Biochemist: The target is the sulfur transfer complex subunit TusB from Actinobacillus delphinicola: MLYTFSQSQYDLAEMTKIWQNLTEQDVVLFWQNGVNFLVKNLTHFRPNLCQVCVLKNDVEARGFMPYFLKDKAIRIVTMDECVTLTEHYHPQLAF

The starting minibinder is: MILIVILIDIGEYYFLILIDENGKQIALYPRKKKDVSPEFVKEILKNYSDKEIEVIPKKNEFIVKIKN

This is the structural model for those sequences.
């Protein structure tokens, strides 16, 4: 399944429940304002069984590249890679 | 239930935003503009409903109706 996060704020307890149920067959993608949430919570929400991705366009537009260049566990993806993710991981569940 | 798919123009791509009856964003799909069609929209909507649907193209959106 593809989990996408586009808001800057989420309930941490709900996010923790989502994170605990992720499997190696899932992918997590933060885009739009969702990159703001992940930047604020990088130490809390770590990749484990599945990839955690951020859209490069949104990271660059917000000046967050330094945070994600330091954190090699988070995958910085292009728009074309996002297209591929949405083709291979389904259904999408957007938050 | 998905009622509308909104197209946001971001240059080479559209973002297709699937919106439910409550106005909530259910999914976002980036696609190259040349790959966006009513048929493509029908295919992605199969992931969200088993019901037979009709997809009606408009200027900047697709309207989704359930066939009875």
């Amino acid at each position: 399944m593809l989990y996408t996060f586009s808001q800057s704020q989420y309930d941490l307890a709900e996010m923790t429940k989502i994170w605990q149920n992720l499997t190696e067959q899932d992918v997590v993608l933060f885009w739009q304002n969702g990159v703001n949430f992940l930047v604020k919570n990088l130490t809390h929400f770590r990749p484990n069984l599945c990839q955690v991705c951020v859209l490069k366009n949104d990271v660059e537009a917000r000046g967050f590249m330094p945070y994600f260049l330091k954190d090699k566990a988070i995958r910085i993806v292009t728009m074309d890679e996002c297209v591929t993710l949405t083709e291979h991981y389904h259904p999408q569940l957007a938050f | 239930m998905i009622l509308i798919v909104i197209l946001i123009d971001i240059g080479e791509y559209y973002f297709l935003i699937l919106i439910d009856e409550n106005g909530k964003q259910i999914a976002l799909y980036p696609r190259k503009k040349k790959d966006v069609s009513p048929e493509f929209v029908k295919e992605i909507l199969k992931n969200y409903s088993d019901k037979e649907i009709e997809v009606i193209p408009k200027k900047n959106e697709f309207i989704v109706k359930i066939k009875n």

Structural biologist: Every structure and outcome here comes from computation rather than measurement.

Biochemist: True or false: swapping the binder's Ile8 to Glu and Ile53 to Met would beat the starting design.

Structural biologist: False, they are predicted to tie. Neither isoleucine has a lasting contact with the target. Glu8 only grazes the target's Gln32 and Met53 stays clear, so the interface gains little. The start remains the baseline.

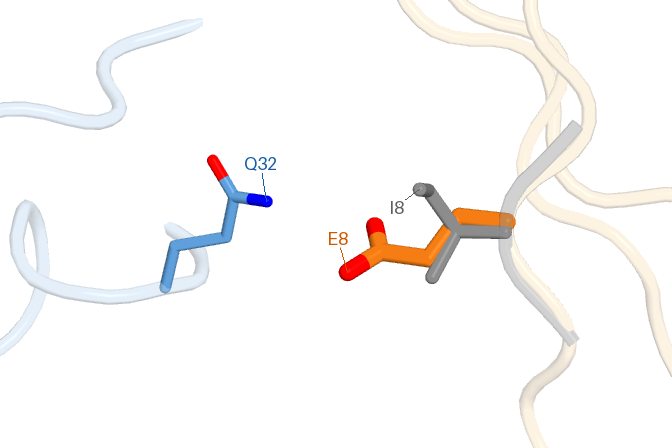
Ile8 to Glu near the target's Gln32, with the old side chain gray, the new one orange and target residues blue. Dashes in these pictures mark polar contacts in a single prediction; some don't hold up in repeat predictions, and the text doesn't count them.

Biochemist: Do Ile10 to Glu and Gln25 to Lys impair binding?

Structural biologist: No, predicted binding improves. Glu10 gives up the isoleucine's contact with the target's Met79. In a binder loop, Gln25 only brushes the target's Ser6 and Ala94, whereas the longer Lys25 hydrogen-bonds to Ser6. That bond may explain the gain, though the swaps come together. Both enter the baseline.

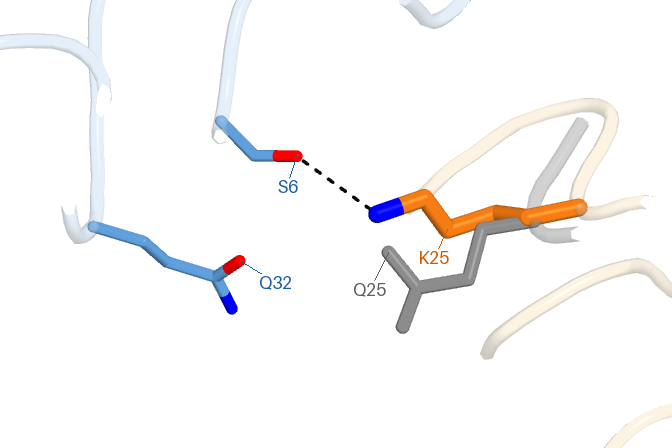
Gln25 to Lys, with the target's Ser6 and Gln32.

Biochemist: Lys25 to Arg with Leu28 to Pro: good idea or bad?

Structural biologist: Bad; predicted binding drops sharply, and the binder cannot be placed reliably. In the baseline, Lys25 bonds to the target's Ser6, while Leu28, in the third strand, rests on the target's Trp31 and makes a backbone hydrogen bond to Gln92. Proline lacks an amide hydrogen and distorts strands, making it the likelier culprit.

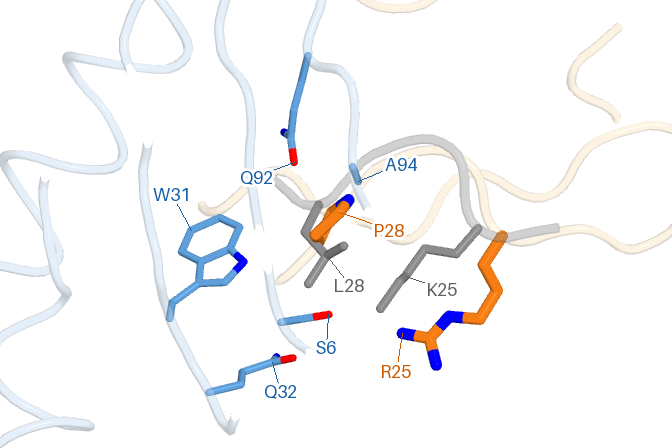
Leu28 to Pro and Lys25 to Arg, with the target's Ser6, Trp31 and Gln92.

Biochemist: Good or bad for binding: Tyr13 to Gln and Phe15 to Ser?

Structural biologist: Very bad, by prediction, with no dependable placement. These second-strand rings cover the target's Trp31, Met79 and Val83 between them, and Tyr13 also hydrogen-bonds to the target's Asp80. Smaller, polar side chains probably leave that greasy surface poorly covered.

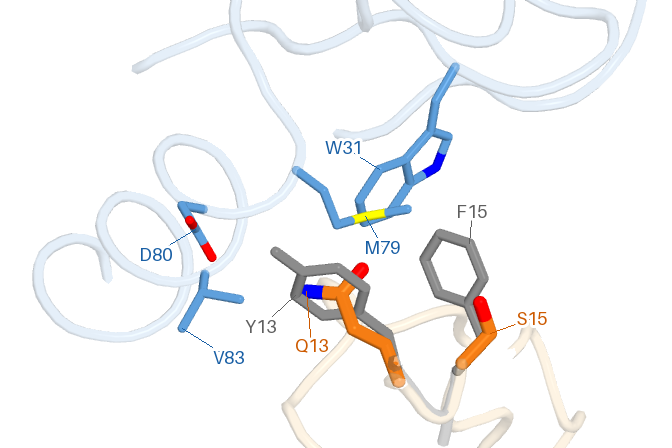
Tyr13 to Gln and Phe15 to Ser on the earlier pose, with the target's Trp31, Met79, Asp80 and Val83.

Biochemist: Do Pro30 to Gln and Tyr48 to His improve or spoil binding?

Structural biologist: They are expected to spoil it badly, and no convincing complex emerges. Pro30 normally nestles among the target's Trp31, Met79, Cys82 and Val83, a nonpolar spot seemingly ill suited to glutamine. Tyr48, on the binder's helix, touches the target's Pro91 and bonds to the Gln92 backbone, which a shorter histidine may not reach.

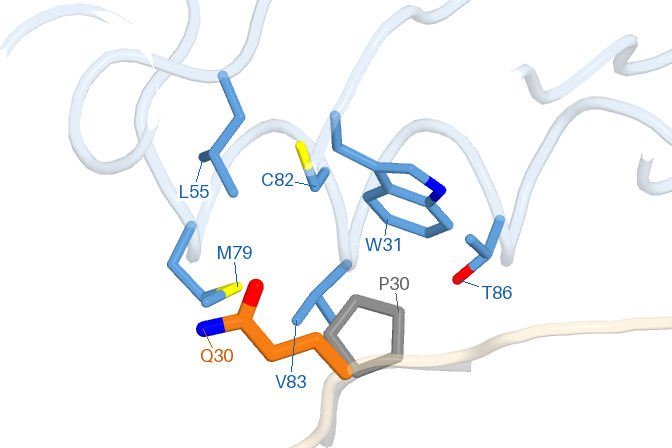
Pro30 to Gln on the earlier pose, with the target's Trp31, Met79, Cys82 and Val83.

Biochemist: True or false: Leu28 to Asp with Tyr29 to Leu would outperform the baseline.

Structural biologist: False, it is predicted to fall far short. Asp28 keeps the contacts with the target's Trp31 and Gln92, and Leu29 touches the target's Thr86, as tyrosine does, plus Gln92. The binder's Arg31 leaves the target's Val83, but that hardly explains so large a drop. Burying a carboxylate against tryptophan may be costly.

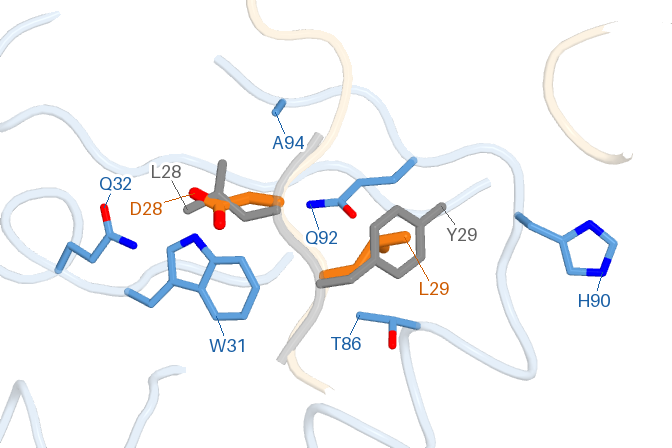
Leu28 to Asp and Tyr29 to Leu, with the target's Trp31, Thr86 and Gln92.

Biochemist: Do Lys25 to His and Tyr48 to Lys impair binding?

Structural biologist: Yes, predicted binding is weaker. His25 loses the bond to the target's Ser6 and merely skims Ala94. Lys48 keeps neither of the tyrosine's contacts with the target's Pro91 and Gln92, and the binder's Ile26 loses its backbone bond to Ala94. This edge of the interface appears to loosen.

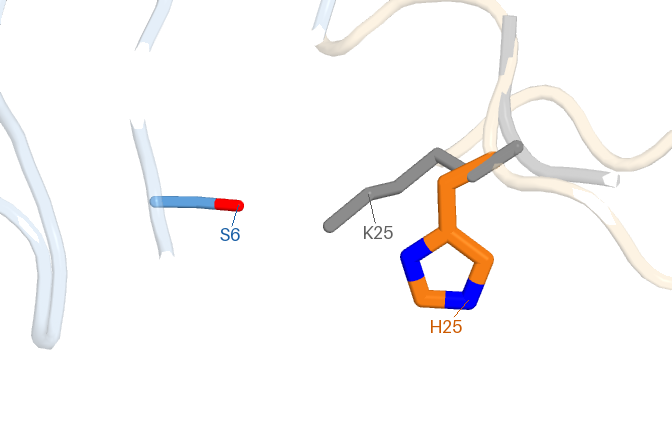
Lys25 to His beside the target's Ser6.

Biochemist: Tyr13 to Met with Arg31 to Leu: good idea or bad?

Structural biologist: Bad; computed binding falls steeply and the binder's position becomes uncertain. Both original residues lean on the target's Val83, with Tyr13 bonding to its Asp80 and Arg31 to its Thr86. The replacements are greasy but cannot make those side-chain bonds, which may be the problem.

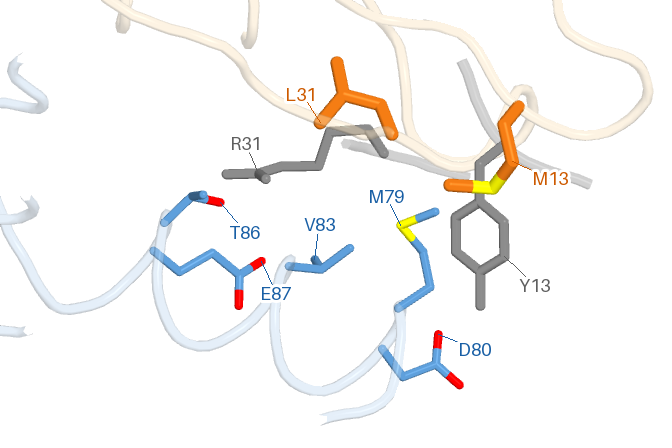
Tyr13 to Met and Arg31 to Leu on the earlier pose, with the target's Asp80, Val83 and Thr86.

Biochemist: Good or bad: Phe15 to Met and Leu28 to Lys?

Structural biologist: Good, in the predictions. Met15 still touches the target's Trp31, though no longer Met79. Lys28 keeps leucine's contacts with the target's Trp31 and Gln92 and adds hydrogen bonds to Ser6 and Gln32, while the binder's Lys25 releases Ser6. Lysine plausibly fits because its carbon chain covers the ring while its amine reaches polar partners. Both swaps join the baseline.

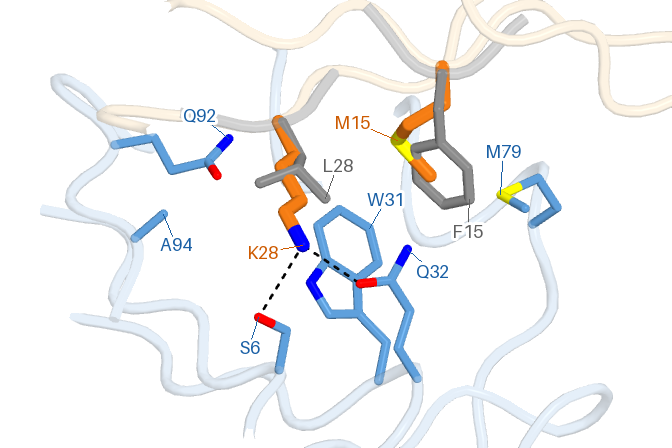
Leu28 to Lys and Phe15 to Met, with the target's Ser6, Trp31, Gln32 and Met79.

Biochemist: Do Pro30 to Ser and Arg31 to Ala improve or spoil binding?

Structural biologist: They spoil predicted binding severely, leaving no trustworthy pose. Serine offers little to the target's nonpolar patch around Trp31 and Met79, where proline sits, and alanine cannot reproduce arginine's bond to the target's Thr86. Either loss could be responsible.

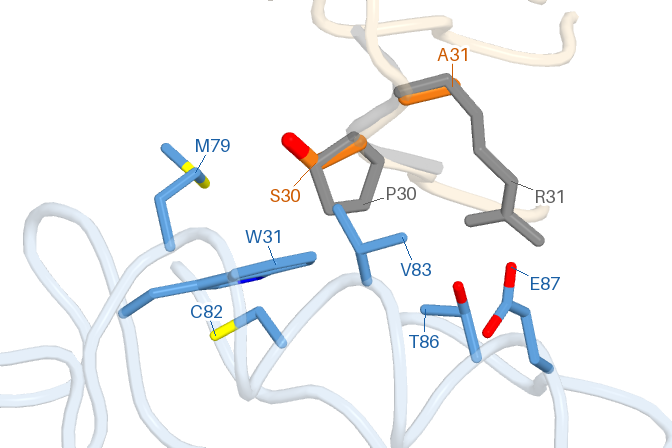
Pro30 to Ser and Arg31 to Ala on the earlier pose, with the target's Trp31, Met79, Val83 and Thr86.

Biochemist: True or false: Tyr29 to Phe with Ile66 to Val would beat the baseline.

Structural biologist: False, it is modelled as far weaker. Tyr29 lies against the target's Thr86 and Gln92, but Phe29, lacking the hydroxyl, keeps only Thr86. Position 66, in the fifth strand, stays off the target. The hydroxyl may matter, although an effect of Val66 on the binder's fold cannot be excluded.

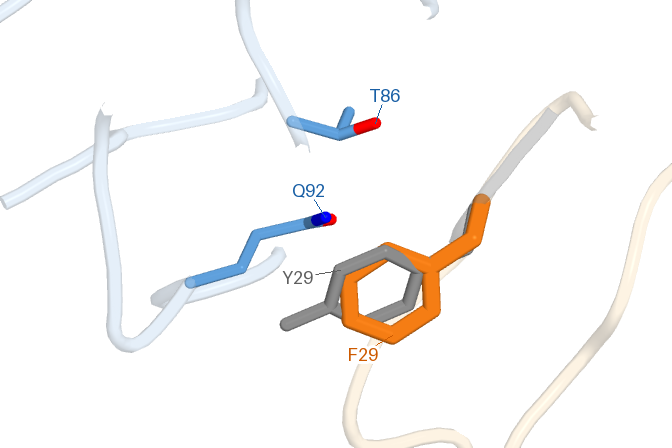
Tyr29 to Phe, with the target's Thr86 and Gln92.

Biochemist: Does Tyr29 to Leu alone impair binding?

Structural biologist: Yes, heavily, according to the prediction. Leu29 holds the target's Thr86 but loses Gln92. The binder's Arg31 also leaves the target's Val83, and its Tyr48 leaves Pro91. This isolates position 29, and suggests that tyrosine's long, polar-tipped ring helps seat the surrounding residues.

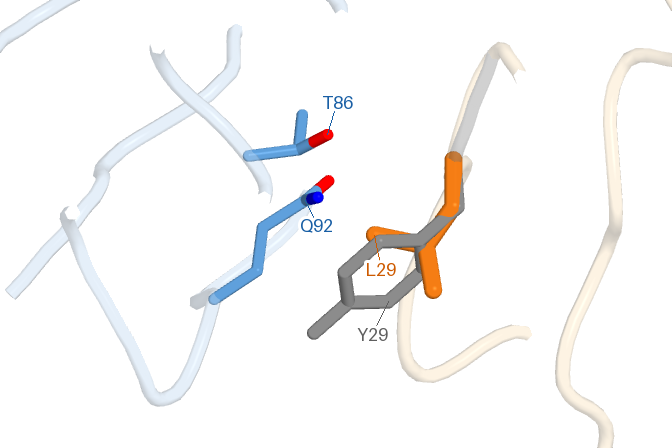
Tyr29 to Leu, with the target's Thr86 and Gln92.

Biochemist: Ile26 to Pro with Lys28 to Asp: good idea or bad?

Structural biologist: Bad; expected affinity plunges. Pro26 keeps the backbone bond to the target's Ala94. Asp28 still meets the target's Trp31 and Gln92, but loses both bonds to Ser6 and Gln32, probably being too short. The binder's Tyr48 slips off Pro91, while its Tyr13 settles against Asp80. Proline could also strain the strand.

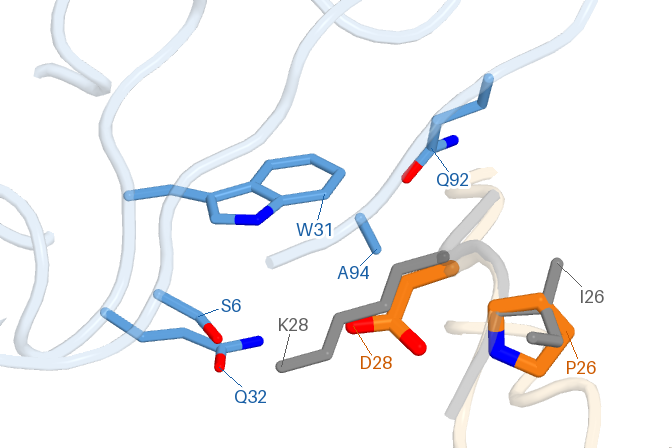
Lys28 to Asp and Ile26 to Pro, with the target's Ser6, Trp31, Gln32 and Ala94.

Biochemist: Good or bad: Glu10 to Leu and Arg31 to Lys?

Structural biologist: Neither; predicted binding holds steady. Position 10 just grazes the target's Met79 either way. Lys31 trades arginine's contacts with the target's Val83 and Thr86 for a salt bridge to Glu87, so a long, positive side chain seems to have a choice of partners. The baseline stays.

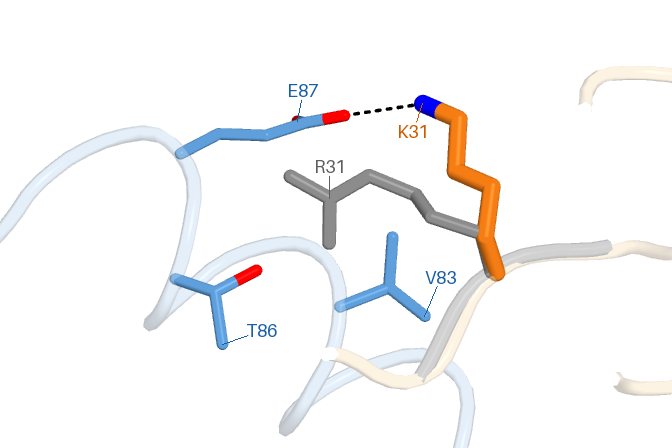
Arg31 to Lys, with the target's Val83, Thr86 and Glu87.

Biochemist: Do Lys25 to Met and Pro30 to Asn improve or spoil binding?

Structural biologist: They spoil it, in the model, and the binder docks differently. Asn30 has none of proline's contacts. Position 25, previously skimming the target's Ala94, now makes a backbone bond to its Ala61 and touches Arg62 and Gly63. Losing the proline anchor may be what lets the binder move.

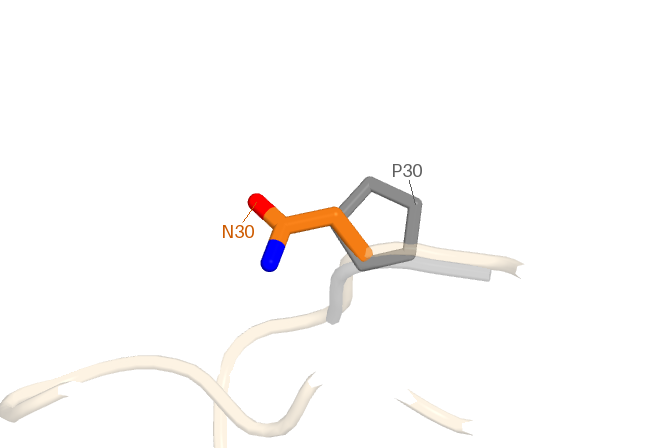
Pro30 to Asn, with the old binder laid onto the new pose and no target residue close enough to draw.

Biochemist: True or false: Phe40 to Ile would outperform the baseline.

Structural biologist: True, it is predicted to bind better. Neither side chain at this helix position engages the target, so the effect seems indirect, perhaps through repacking within the binder. The binder's Tyr29 gains a hydrogen bond to the target's Gln92 backbone and its Lys32 a salt bridge to Asp80, while its Arg31 leaves Val83. Ile40 enters the baseline.

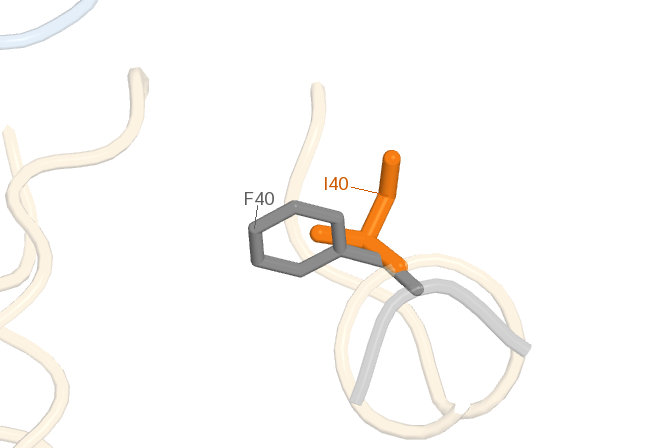
Phe40 to Ile, with no target residue close enough to draw.

Biochemist: Does Ala27 to Val impair binding?

Structural biologist: Yes, computed binding declines. Alanine touches the target's Gln92; valine adds Ala94, and the binder's Tyr13 gains contact with Asp80. However, the binder's Ile26 loses its backbone bond to Ala94, and its Tyr29 loses both its contact and its bond with Gln92. The extra bulk probably wedges the strands apart.

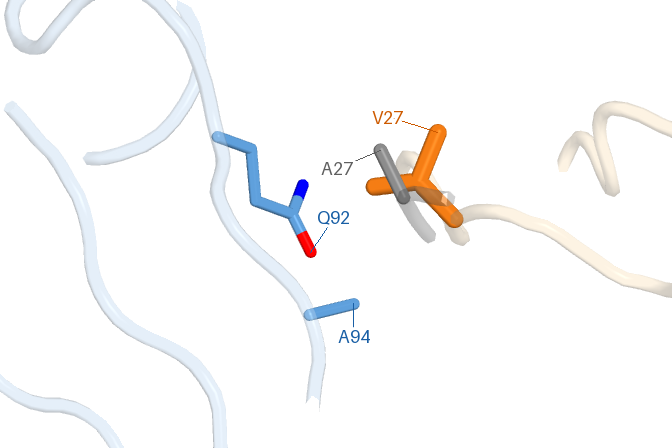
Ala27 to Val, with the target's Gln92 and Ala94.

Biochemist: Ala27 to His with Pro30 to Ile: good idea or bad?

Structural biologist: Bad; predicted binding is much poorer, with no reliable docking. Histidine may crowd the target's Gln92. Isoleucine is nonpolar, but may not match proline's compact fit among the target's Trp31, Met79, Cys82, Val83 and Thr86. Their separate effects are unknown.

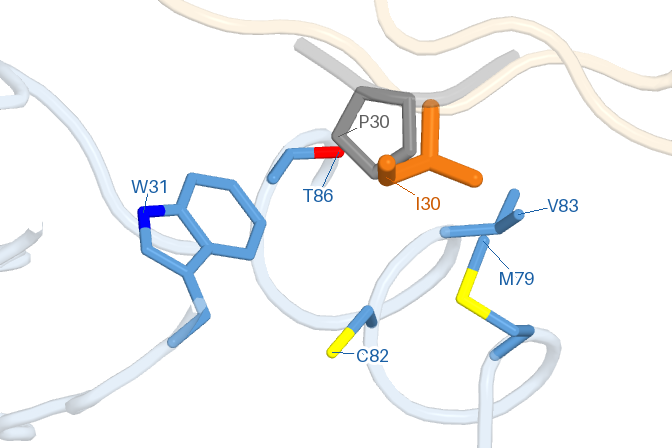
Pro30 to Ile, with the target's Trp31, Met79, Cys82, Val83 and Thr86.

Biochemist: Good or bad: Glu10 to Asp and Ala27 to Leu?

Structural biologist: Very bad, by prediction. Position 10 loses only a faint touch on the target's Gln32. Leu27 still meets the target's Gln92, but the bonds from the binder's Ile26 to Ala94 and Tyr29 to Gln92 vanish, as with valine, again suggesting crowding. New contacts from the binder's Tyr13 to Asp80 and Asn47 to His90 do not compensate.

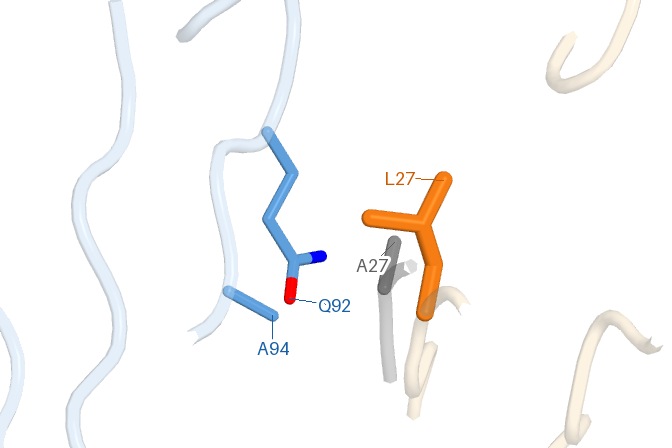
Ala27 to Leu, with the target's Gln92 and Ala94.

Biochemist: Which design is best overall?

Structural biologist: The one carrying Ile10 to Glu, Phe15 to Met, Gln25 to Lys, Leu28 to Lys and Phe40 to Ile. It has a confidently modelled interface and is predicted to bind far better than the start: MILIVILIDEGEYYMLILIDENGKKIAKYPRKKKDVSPEIVKEILKNYSDKEIEVIPKKNEFIVKIKN

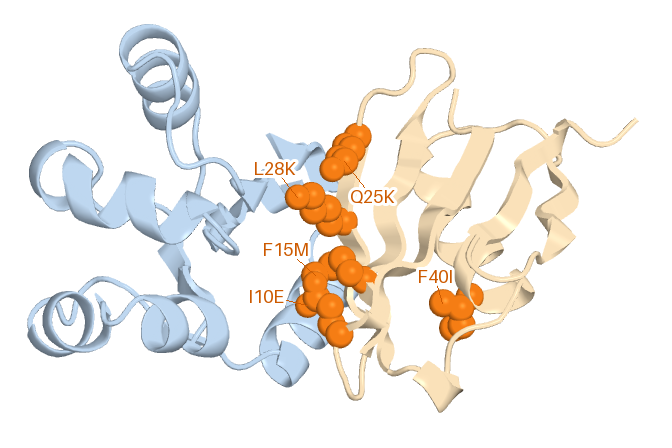
The final complex, with the target pale blue, the binder pale orange and changed side chains as orange spheres.

Biochemist: So what does this target want?

Structural biologist: The predictions favor a binder strand lying close along the target's Gln92 to Ala94, with backbone bonds from positions 26 and 28 and a small alanine between them. Lys28 suits the target's Trp31, Ser6 and Gln32, and Tyr29 and Tyr48 both bond to its Gln92 backbone.

They also favor covering the target's Trp31, Met79, Cys82 and Val83 with the binder's Pro30, Tyr13 and a nonpolar residue such as Met15. Around that patch, the binder's Tyr13 and Lys32 pair with the target's Asp80, and arginine or lysine at 31 reaches Thr86 or Glu87. Away from the interface, isoleucine is preferred to phenylalanine at 40.

They argue against bulk at 27 and replacing Tyr29. Designs that replace Tyr13, Pro30 or Tyr48, put aspartate or proline at 28, or remove the charge at 31 also fare worse, though that evidence comes from paired swaps.